# Designing an antibody against a Fulvivirga carrier domain

The target is a carrier domain-containing protein from a Fulvivirga species.

Target sequence: MKVMQKVTKEYLVEWIKKEISHETGIEVPLVDVHTELINFRIDSIQTGAILQKLEKVLNLELGILMFWDYPTIDKLTDYLIEEINKKS

Starting Fv, with its heavy chain (HC) and light chain (LC) each numbered sequentially: VH: QVHLVQSGAEVKKPGASVKVSCKASGYTFTDRIIHWVRQAPGQRLEWMGWITGRIGNTRYSQKFQDRVTITRDTSASTAYMELSSLRSEDTAVYYCALNQGDGGMTLFGIWGQGTMVTVSS VL: DIVMTQSPDSLAVSLGERATINCKSSQNITSNKEGLNYLAWYQQKPGQPPKLLFYWASTRASGVPDRFSGSGSGTDFTLTISSLQAEDVAVYYCHQGLLMTATFGGGTKVEIK

The predicted pose of the binder on its target:
């Protein structure tokens, strides 16, 4: 049985804030977790890059449609934590 | 093959509501997004909103958000659009349309046949 | 909101001649990093739903004849029919697909002269 370090919601929130900051130039503290992700004006290539990094970090299969289902950092990270817990 | 089949034409009086159905087939309903678009006679197409098949998350255009409700029933592979407080200006053909591709662009690849809704006193 | 403006409102073209349809957006709809154009073109015949012709401004949808072409970037986009056929009589719409929304142009009616 493989023992993995627990990933927290707080870790994922900060991780995603940093990725959005990198793509947009918005300073990390100003990246609001309740703002809809489309309002950051990131394009589909930038969105895909963030999702690919998330898939690798979390060892999950994710799709770009996740942003339609979970359109804020807050909602997306709640979902990701649920998925991580199911796999462990 | 992918199909969207809509409910039949409706005639309504001002102040009533209408609910149009859109039955999907040929794909996994929960994997995709359905949009609603209307077209009044002689007018441009107007996007009304969308619903995700998987969890039923919605987004509405600002014009319609106070009067439109989009829902779905995954067991029936069907999306619904309900427009309340109807007025004569709501007379239009109402289309459902499937978002094409991976969702990176709002894009309408497959369309339902349209449902004529007539609002008259 | 992004406003989409088409010109002309109507166009009469002889069979076999070129038809040119223009679409302007009120804001830049080309992505900052990869240059993606969030513009699509649709064809609509009387009594029928719209049919997708182009997306990403210039990418041809399946089954669209070679005589159709899409071009442009930024705020200015063009749909061209190089040699008009009888079956091309329709209303043509552009639309922007940015921000998980859609805004359509007013349409251009193409008729045979």
């Amino acid at each position: 049985m493989k023992v993995m370090q627990k990933v927290t919601k707080e870790y994922l929130v900060e991780w995603i804030k940093k990725e959005i900051s990198h793509e947009t130039g918005i300073e990390v503290p100003l990246v609001d977790v309740h703002t809809e992700l489309i309002n950051f004006r990131i394009d589909s290539i930038q969105t895909g890059a963030i999702l690919q990094k998330l898939e690798k970090v979390l060892n999950l299969e994710l799709g770009i449609l996740m942003f339609w289902d979970y359109p804020t950092i807050d909602k997306l990270t709640d979902y990701l934590i649920e998925e991580i817990n199911k796999k462990s | 093959q992918v199909h969207l089949v809509q409910s039949g034409a409706e005639v309504k009086k001002p102040g009533a509501s209408v609910k149009v159905s859109c039955k999907a087939s040929g794909y996994t309903f929960t994997d995709r997004i359905i949009h609603w678009v209307r077209q009044a006679p002689g007018q441009r197409l107007e996007w009304m909103g969308w619903i995700t098949g998987r969890i039923g998350n919605t987004r509405y255009s600002q014009k319609f958000q106070d009067r439109v409700t989009i829902t779905r029933d995954t067991s029936a592979s069907t999306a619904y659009m309900e427009l309340s407080s109807l007025r004569s200006e709501d007379t239009a053909v109402y289309y459902c349309a499937l978002n094409q591709g991976d969702g990176g662009m709002t894009l309408f690849g497959i369309w339902g046949q349209g449902t004529m809704v007539t609002v008259s006193s | 909101d992004i406003v989409m403006t088409q010109s002309p409102d109507s166009l009469a073209v002889s069979l076999g001649e070129r038809a040119t349809i223009n679409c302007k957006s009120s804001q830049n709809i080309t992505s900052n990093k990869e240059g993606l154009n969030y513009l699509a073109w649709y064809q609509q015949k009387p009594g029928q739903p719209p049919k997708l012709l182009f997306y990403w401004a210039s990418t041809r949808a399946s089954g669209v004849p070679d005589r159709f072409s899409g071009s442009g970037s930024g705020t200015d986009f063009t749909l061209t029919i190089s040699s008009l056929q009888a079956e091309d009589v329709a209303v043509y719409y552009c639309h922007q697909g940015l921000l998980m929304t859609a805004t359509f142009g007013g349409g251009t009616k193409v008729e045979i002269k």

All structures and binding effects described here were predicted by computer rather than measured.

## The heavy-chain loops

The first candidate, HC M105->V, was predicted to bind about as strongly as the starting design. This CDR-H3 methionine had no lasting contact with the target, and valine only grazed target W68. The starting design remained the incumbent.

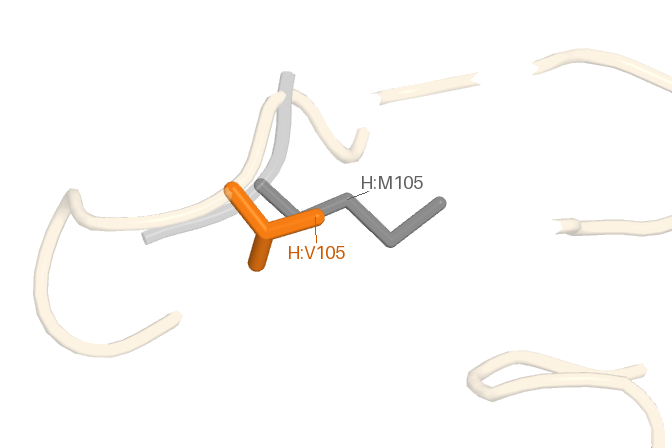
HC M105->V, with the old side chain gray and the new one orange; target residues, blue in these close-ups, are too distant to appear here. Throughout, dashed lines are the polar contacts of just the one model drawn; the text follows the consensus of the predictions, so the two can differ.

With HC D31->I + HC N57->L, the modelled binder held the target far less firmly. No reliable bound arrangement emerged. HC D31 had only brushed target L65, whereas HC N57 had hydrogen-bonded to the backbone of target W68. Leucine's side chain cannot make that bond, a plausible cost, though neither mutation was tested alone.

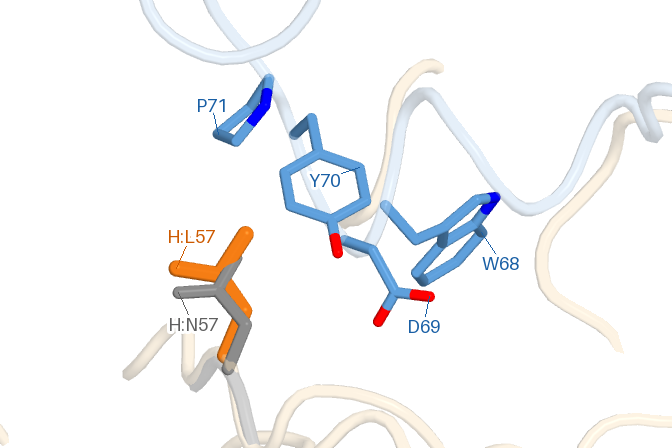
HC N57->L, overlaid on the incumbent's pose, near target W68, D69, Y70 and P71.

For predicted binding, HC D31->E was inconsequential. The longer side chain kept the negative charge and the same faint contact with target L65 at the edge of CDR-H1.

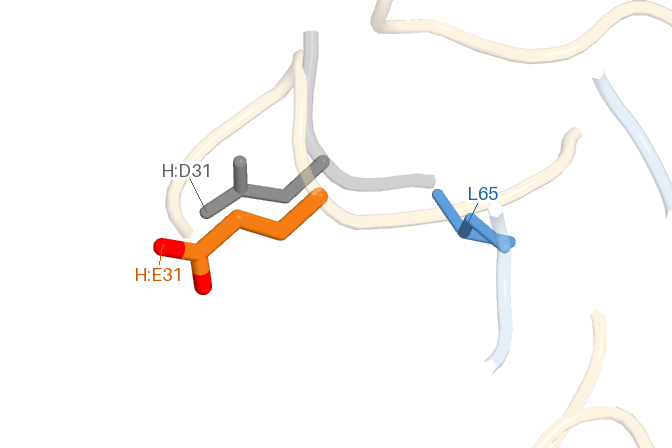
HC D31->E beside target L65.

Given HC I33->V + LC L99->V, the binder was expected to bind less strongly. The valines still met target W68 and I38, respectively, and HC R54 even gained contacts with target M66 and Y79. Shorter side chains may have filled these hydrophobic spots less snugly, but the contacts alone did not explain the decline.

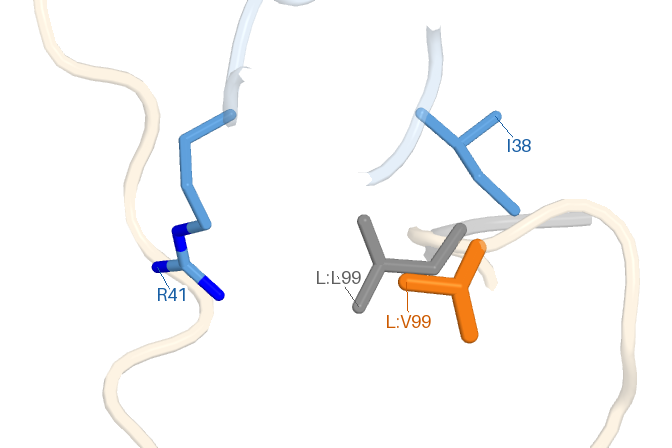
LC L99->V near target I38 and R41.

With HC D31->N + HC R54->W, the predicted hold was far weaker, and the complex could not be modelled with confidence. In CDR-H2, R54 had formed a salt bridge with target D69, hydrogen-bonded to target Y70 and rested against target Y70 and Y79. Tryptophan lacks arginine's charge, making it a likelier culprit than the change at peripheral HC 31.

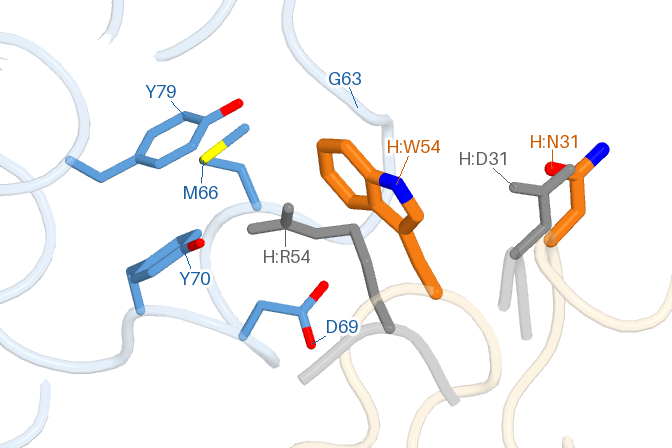
HC R54->W + HC D31->N, with target G63, M66, D69, Y70 and Y79.

For computed binding, HC W50->L + HC T52->N + HC N57->K was very harmful. Again the binder's placement was uncertain. All the original residues had engaged target W68, HC W50 and T52 through packing and HC N57 through a hydrogen bond to the W68 backbone, while HC T52 also hydrogen-bonded to target D69. Rewriting CDR-H2 probably dismantled this fit.

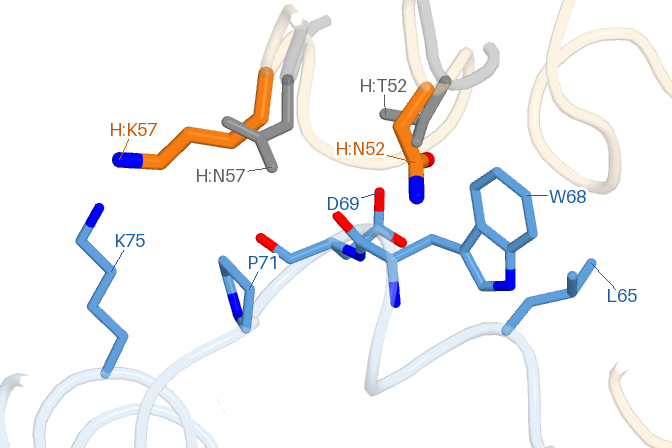
HC T52->N + HC N57->K, overlaid on the incumbent's pose, with target L65, W68, D69, P71 and K75.

## The light-chain loops

Carrying LC Y38->F, the binder was predicted to bind more strongly. This CDR-L1 tyrosine had leaned on target D43 and hydrogen-bonded to the backbone of target S44. Phenylalanine gave up that bond but kept the D43 contact and reached target I45, while the backbone of HC G104 gained a hydrogen bond to S44. A nonpolar ring apparently suited the spot beside I45, and this candidate became the incumbent.

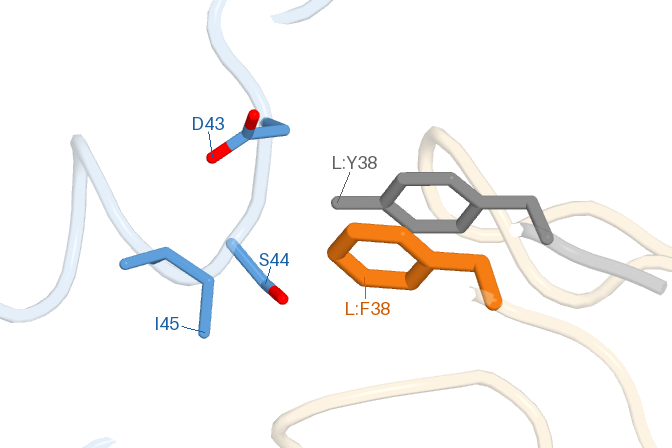
LC Y38->F beside target D43, S44 and I45.

With LC S31->D + LC F38->L + LC L99->V, the modelled grip was far looser. LC S31 had hydrogen-bonded to target D43, and aspartate put a like charge there instead. LC L38 lost the ring's contacts with target D43 and I45, and LC V99 only skimmed target I38, where leucine had met both I38 and R41. Repulsion and lost packing could both have contributed.

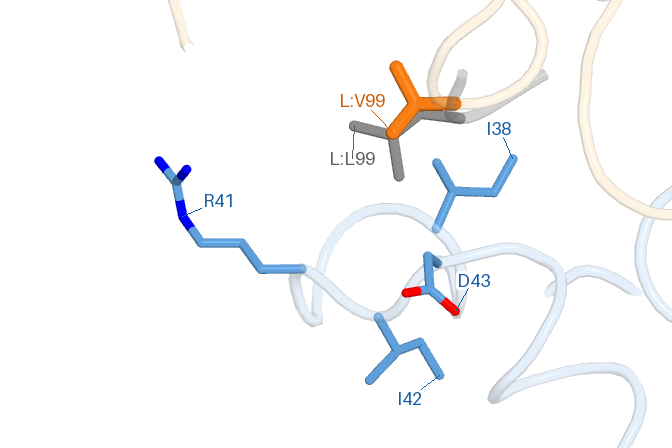
LC L99->V with target I38, R41, I42 and D43.

For predicted binding, LC M100->Y made little difference. The CDR-L3 methionine had nestled against target I38, F67 and W68. Tyrosine kept W68, traded the others for target S44 and hydrogen-bonded to target T47. Gains and losses seemed to cancel, and the incumbent stayed.

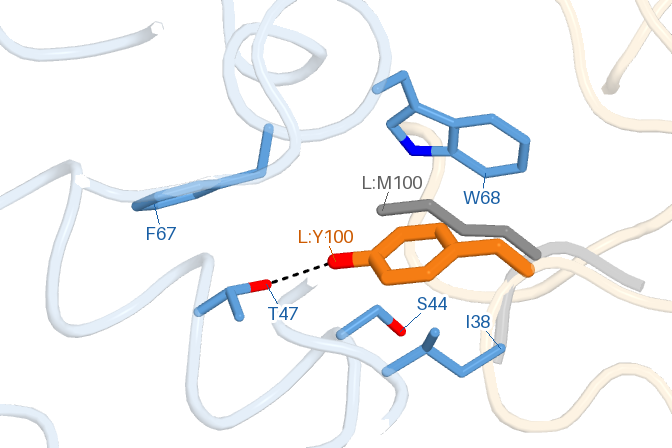
LC M100->Y among target I38, S44, T47, F67 and W68.

## Where the two chains meet the target

When HC G103->S + LC M100->Y were combined, the binder was expected to bind more strongly. LC Y100 made the same contacts as before. HC S103 lost glycine's backbone hydrogen bond to target W68 and had no steady partner, yet LC S31 and LC W56 now reached target I45. Since the tyrosine alone had been neutral, serine apparently mattered in its company, perhaps by altering the shape of CDR-H3. Both mutations entered the incumbent.

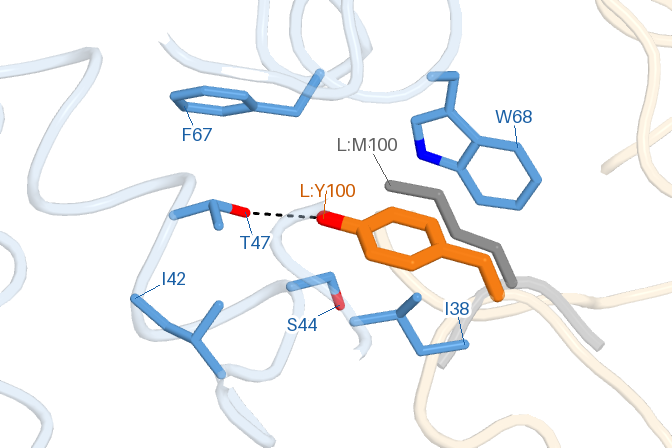
LC M100->Y with target I38, I42, S44, T47, F67 and W68.

With HC I33->Q, the computed hold was far weaker. Glutamine still lay against target L65 and W68, as isoleucine had, but placed a polar amide on a hydrophobic surface, which was probably costly. Across the interface, CDR-L1 also lost contacts with target D43, I45 and Q46.

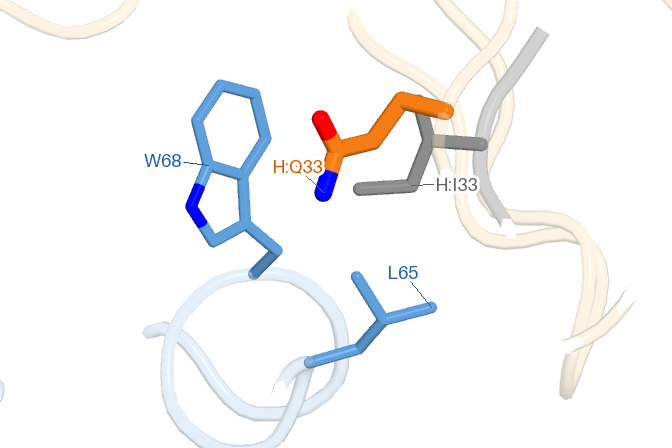
HC I33->Q against target L65 and W68.

For modelled binding, HC D31->S + HC T106->R was very damaging. HC 31 still only brushed target L65. In CDR-H3, arginine pressed against target W68, which threonine had merely grazed, while other binder residues lost contacts with target I38, I45 and Q46. A bulky, charged group may have unsettled the fit, though its effect was not isolated.

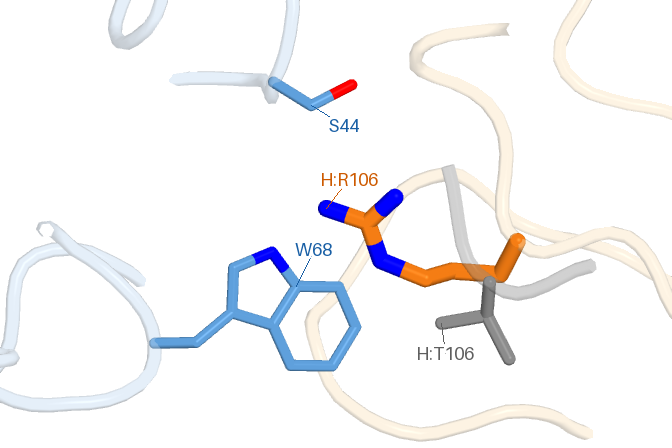
HC T106->R near target S44 and W68.

After HC S103->L, the binder was predicted to bind about as strongly. Leucine made only glancing contact with target I64, where serine had made none, so the extra hydrophobic bulk seemed to find little use. The incumbent kept its serine.

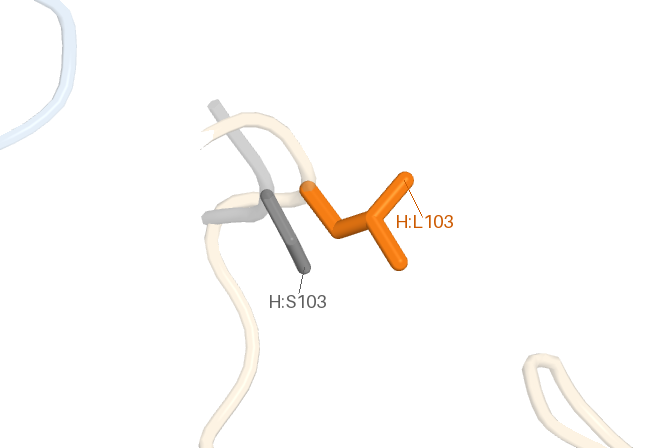
HC S103->L, with no target residue close enough to draw.

## The loops around target R41 to I45

With LC F38->G + LC L98->Y + LC T101->D, the modelled binder held the target less firmly. LC Y98 gained packing against target D43 and a backbone-to-backbone hydrogen bond with target S44. However, glycine gave up nearly all the ring's contact with target D43 and I45, and LC D101 lost threonine's light touch on target I38. The salt bridge from HC R59 to target E36 also disappeared. The new contacts apparently could not cover these losses.

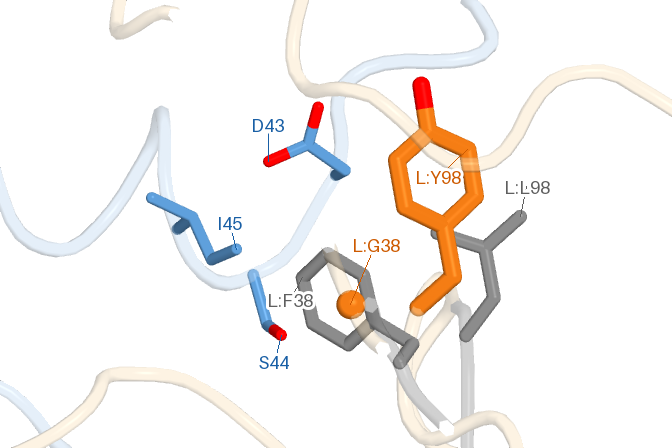
LC L98->Y + LC F38->G beside target D43, S44 and I45.

For predicted binding, LC N32->R was roughly neutral. Asparagine had hydrogen-bonded to the backbone of target R41 and, through its own backbone, to target D43. Arginine lost those bonds and brought a positive charge near R41. The contacts did not explain why this was tolerated, and the mutation was not kept.

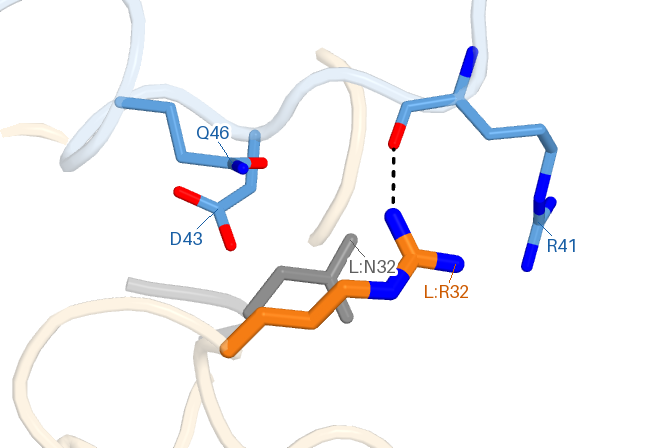
LC N32->R near target R41, D43 and Q46.

Bearing HC S103->E + HC G104->I + LC T101->I, the binder was expected to bind less strongly. HC I104 kept the backbone hydrogen bond to target S44 and added packing against target S44, I45 and I64. HC E103 found no partner, and LC I101 only skimmed target I38, like threonine before it. Meanwhile, LC Q27 and LC L99 lost hold of target R41. Replacing the flexible glycine may have strained CDR-H3, but the cause was not isolated.

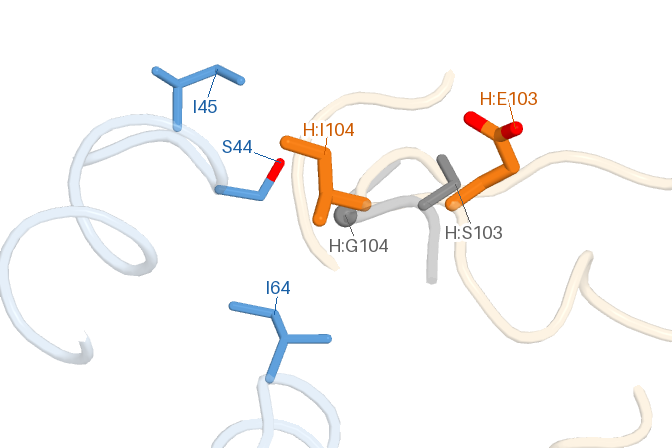
HC G104->I + HC S103->E, with target S44, I45 and I64.

With HC M105->V + HC T106->I + HC F108->L, the predicted hold was firmer. HC I106 settled against target W68, which threonine had only grazed, and HC R54 gained contacts with target L65 and M66. HC 105 remained marginal, and HC 108 had no steady contact before or after. Nonpolar packing against W68 was a plausible explanation, although I106 was never tested alone. All three mutations were kept.

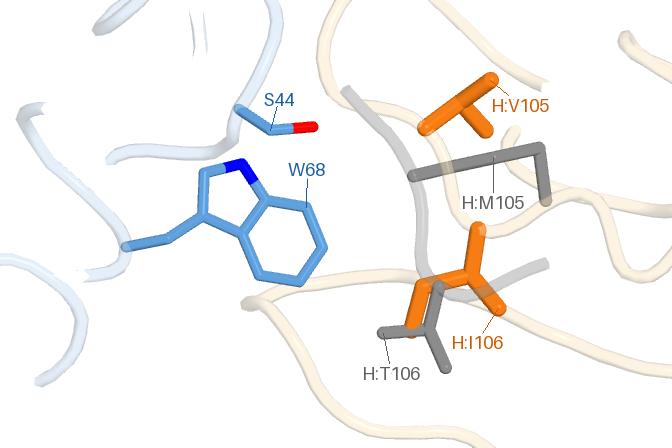
HC M105->V + HC T106->I near target S44 and W68.

## The whole interface

That last candidate was the best overall, with a confidently modelled interface and far stronger predicted binding than the starting design. It carried HC G103->S + HC M105->V + HC T106->I + HC F108->L + LC Y38->F + LC M100->Y.

Final sequence: VH: QVHLVQSGAEVKKPGASVKVSCKASGYTFTDRIIHWVRQAPGQRLEWMGWITGRIGNTRYSQKFQDRVTITRDTSASTAYMELSSLRSEDTAVYYCALNQGDSGVILLGIWGQGTMVTVSS VL: DIVMTQSPDSLAVSLGERATINCKSSQNITSNKEGLNFLAWYQQKPGQPPKLLFYWASTRASGVPDRFSGSGSGTDFTLTISSLQAEDVAVYYCHQGLLYTATFGGGTKVEIK

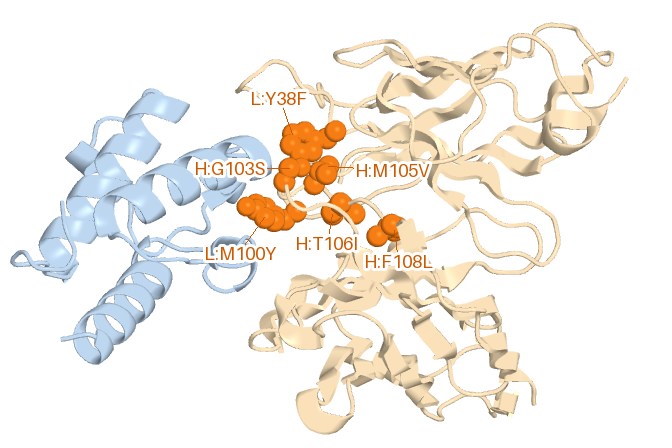
The final complex, with the target pale blue, the binder pale orange and the side chains changed from the start as orange spheres.

The predictions favored surrounding target W68 with hydrophobic and aromatic side chains: HC I33, W50 and I106, plus LC Y100. Beside it, they favored keeping the polar network of CDR-H2, with HC N57 bonding to the W68 backbone, HC T52 and R54 engaging target D69, and R54 also reaching target Y70 and Y79.

Around target D43 to I45, the models preferred phenylalanine at LC 38, a small neutral hydrogen-bonding residue at LC 31 and the backbone of HC G104 paired with target S44. LC L99 covered target I38, while salt bridges from HC R59 to target E36 and from LC K33 to target E23 completed the interface.

The clearest thing to avoid was a polar side chain at HC 33. Evidence from combined mutations also argued against arginine at HC 106, an acid facing target D43, smaller residues at LC 38 or LC 99, and disruption of CDR-H2. HC 31, 103 and 105 and LC 32 each tolerated a substitution with little predicted effect.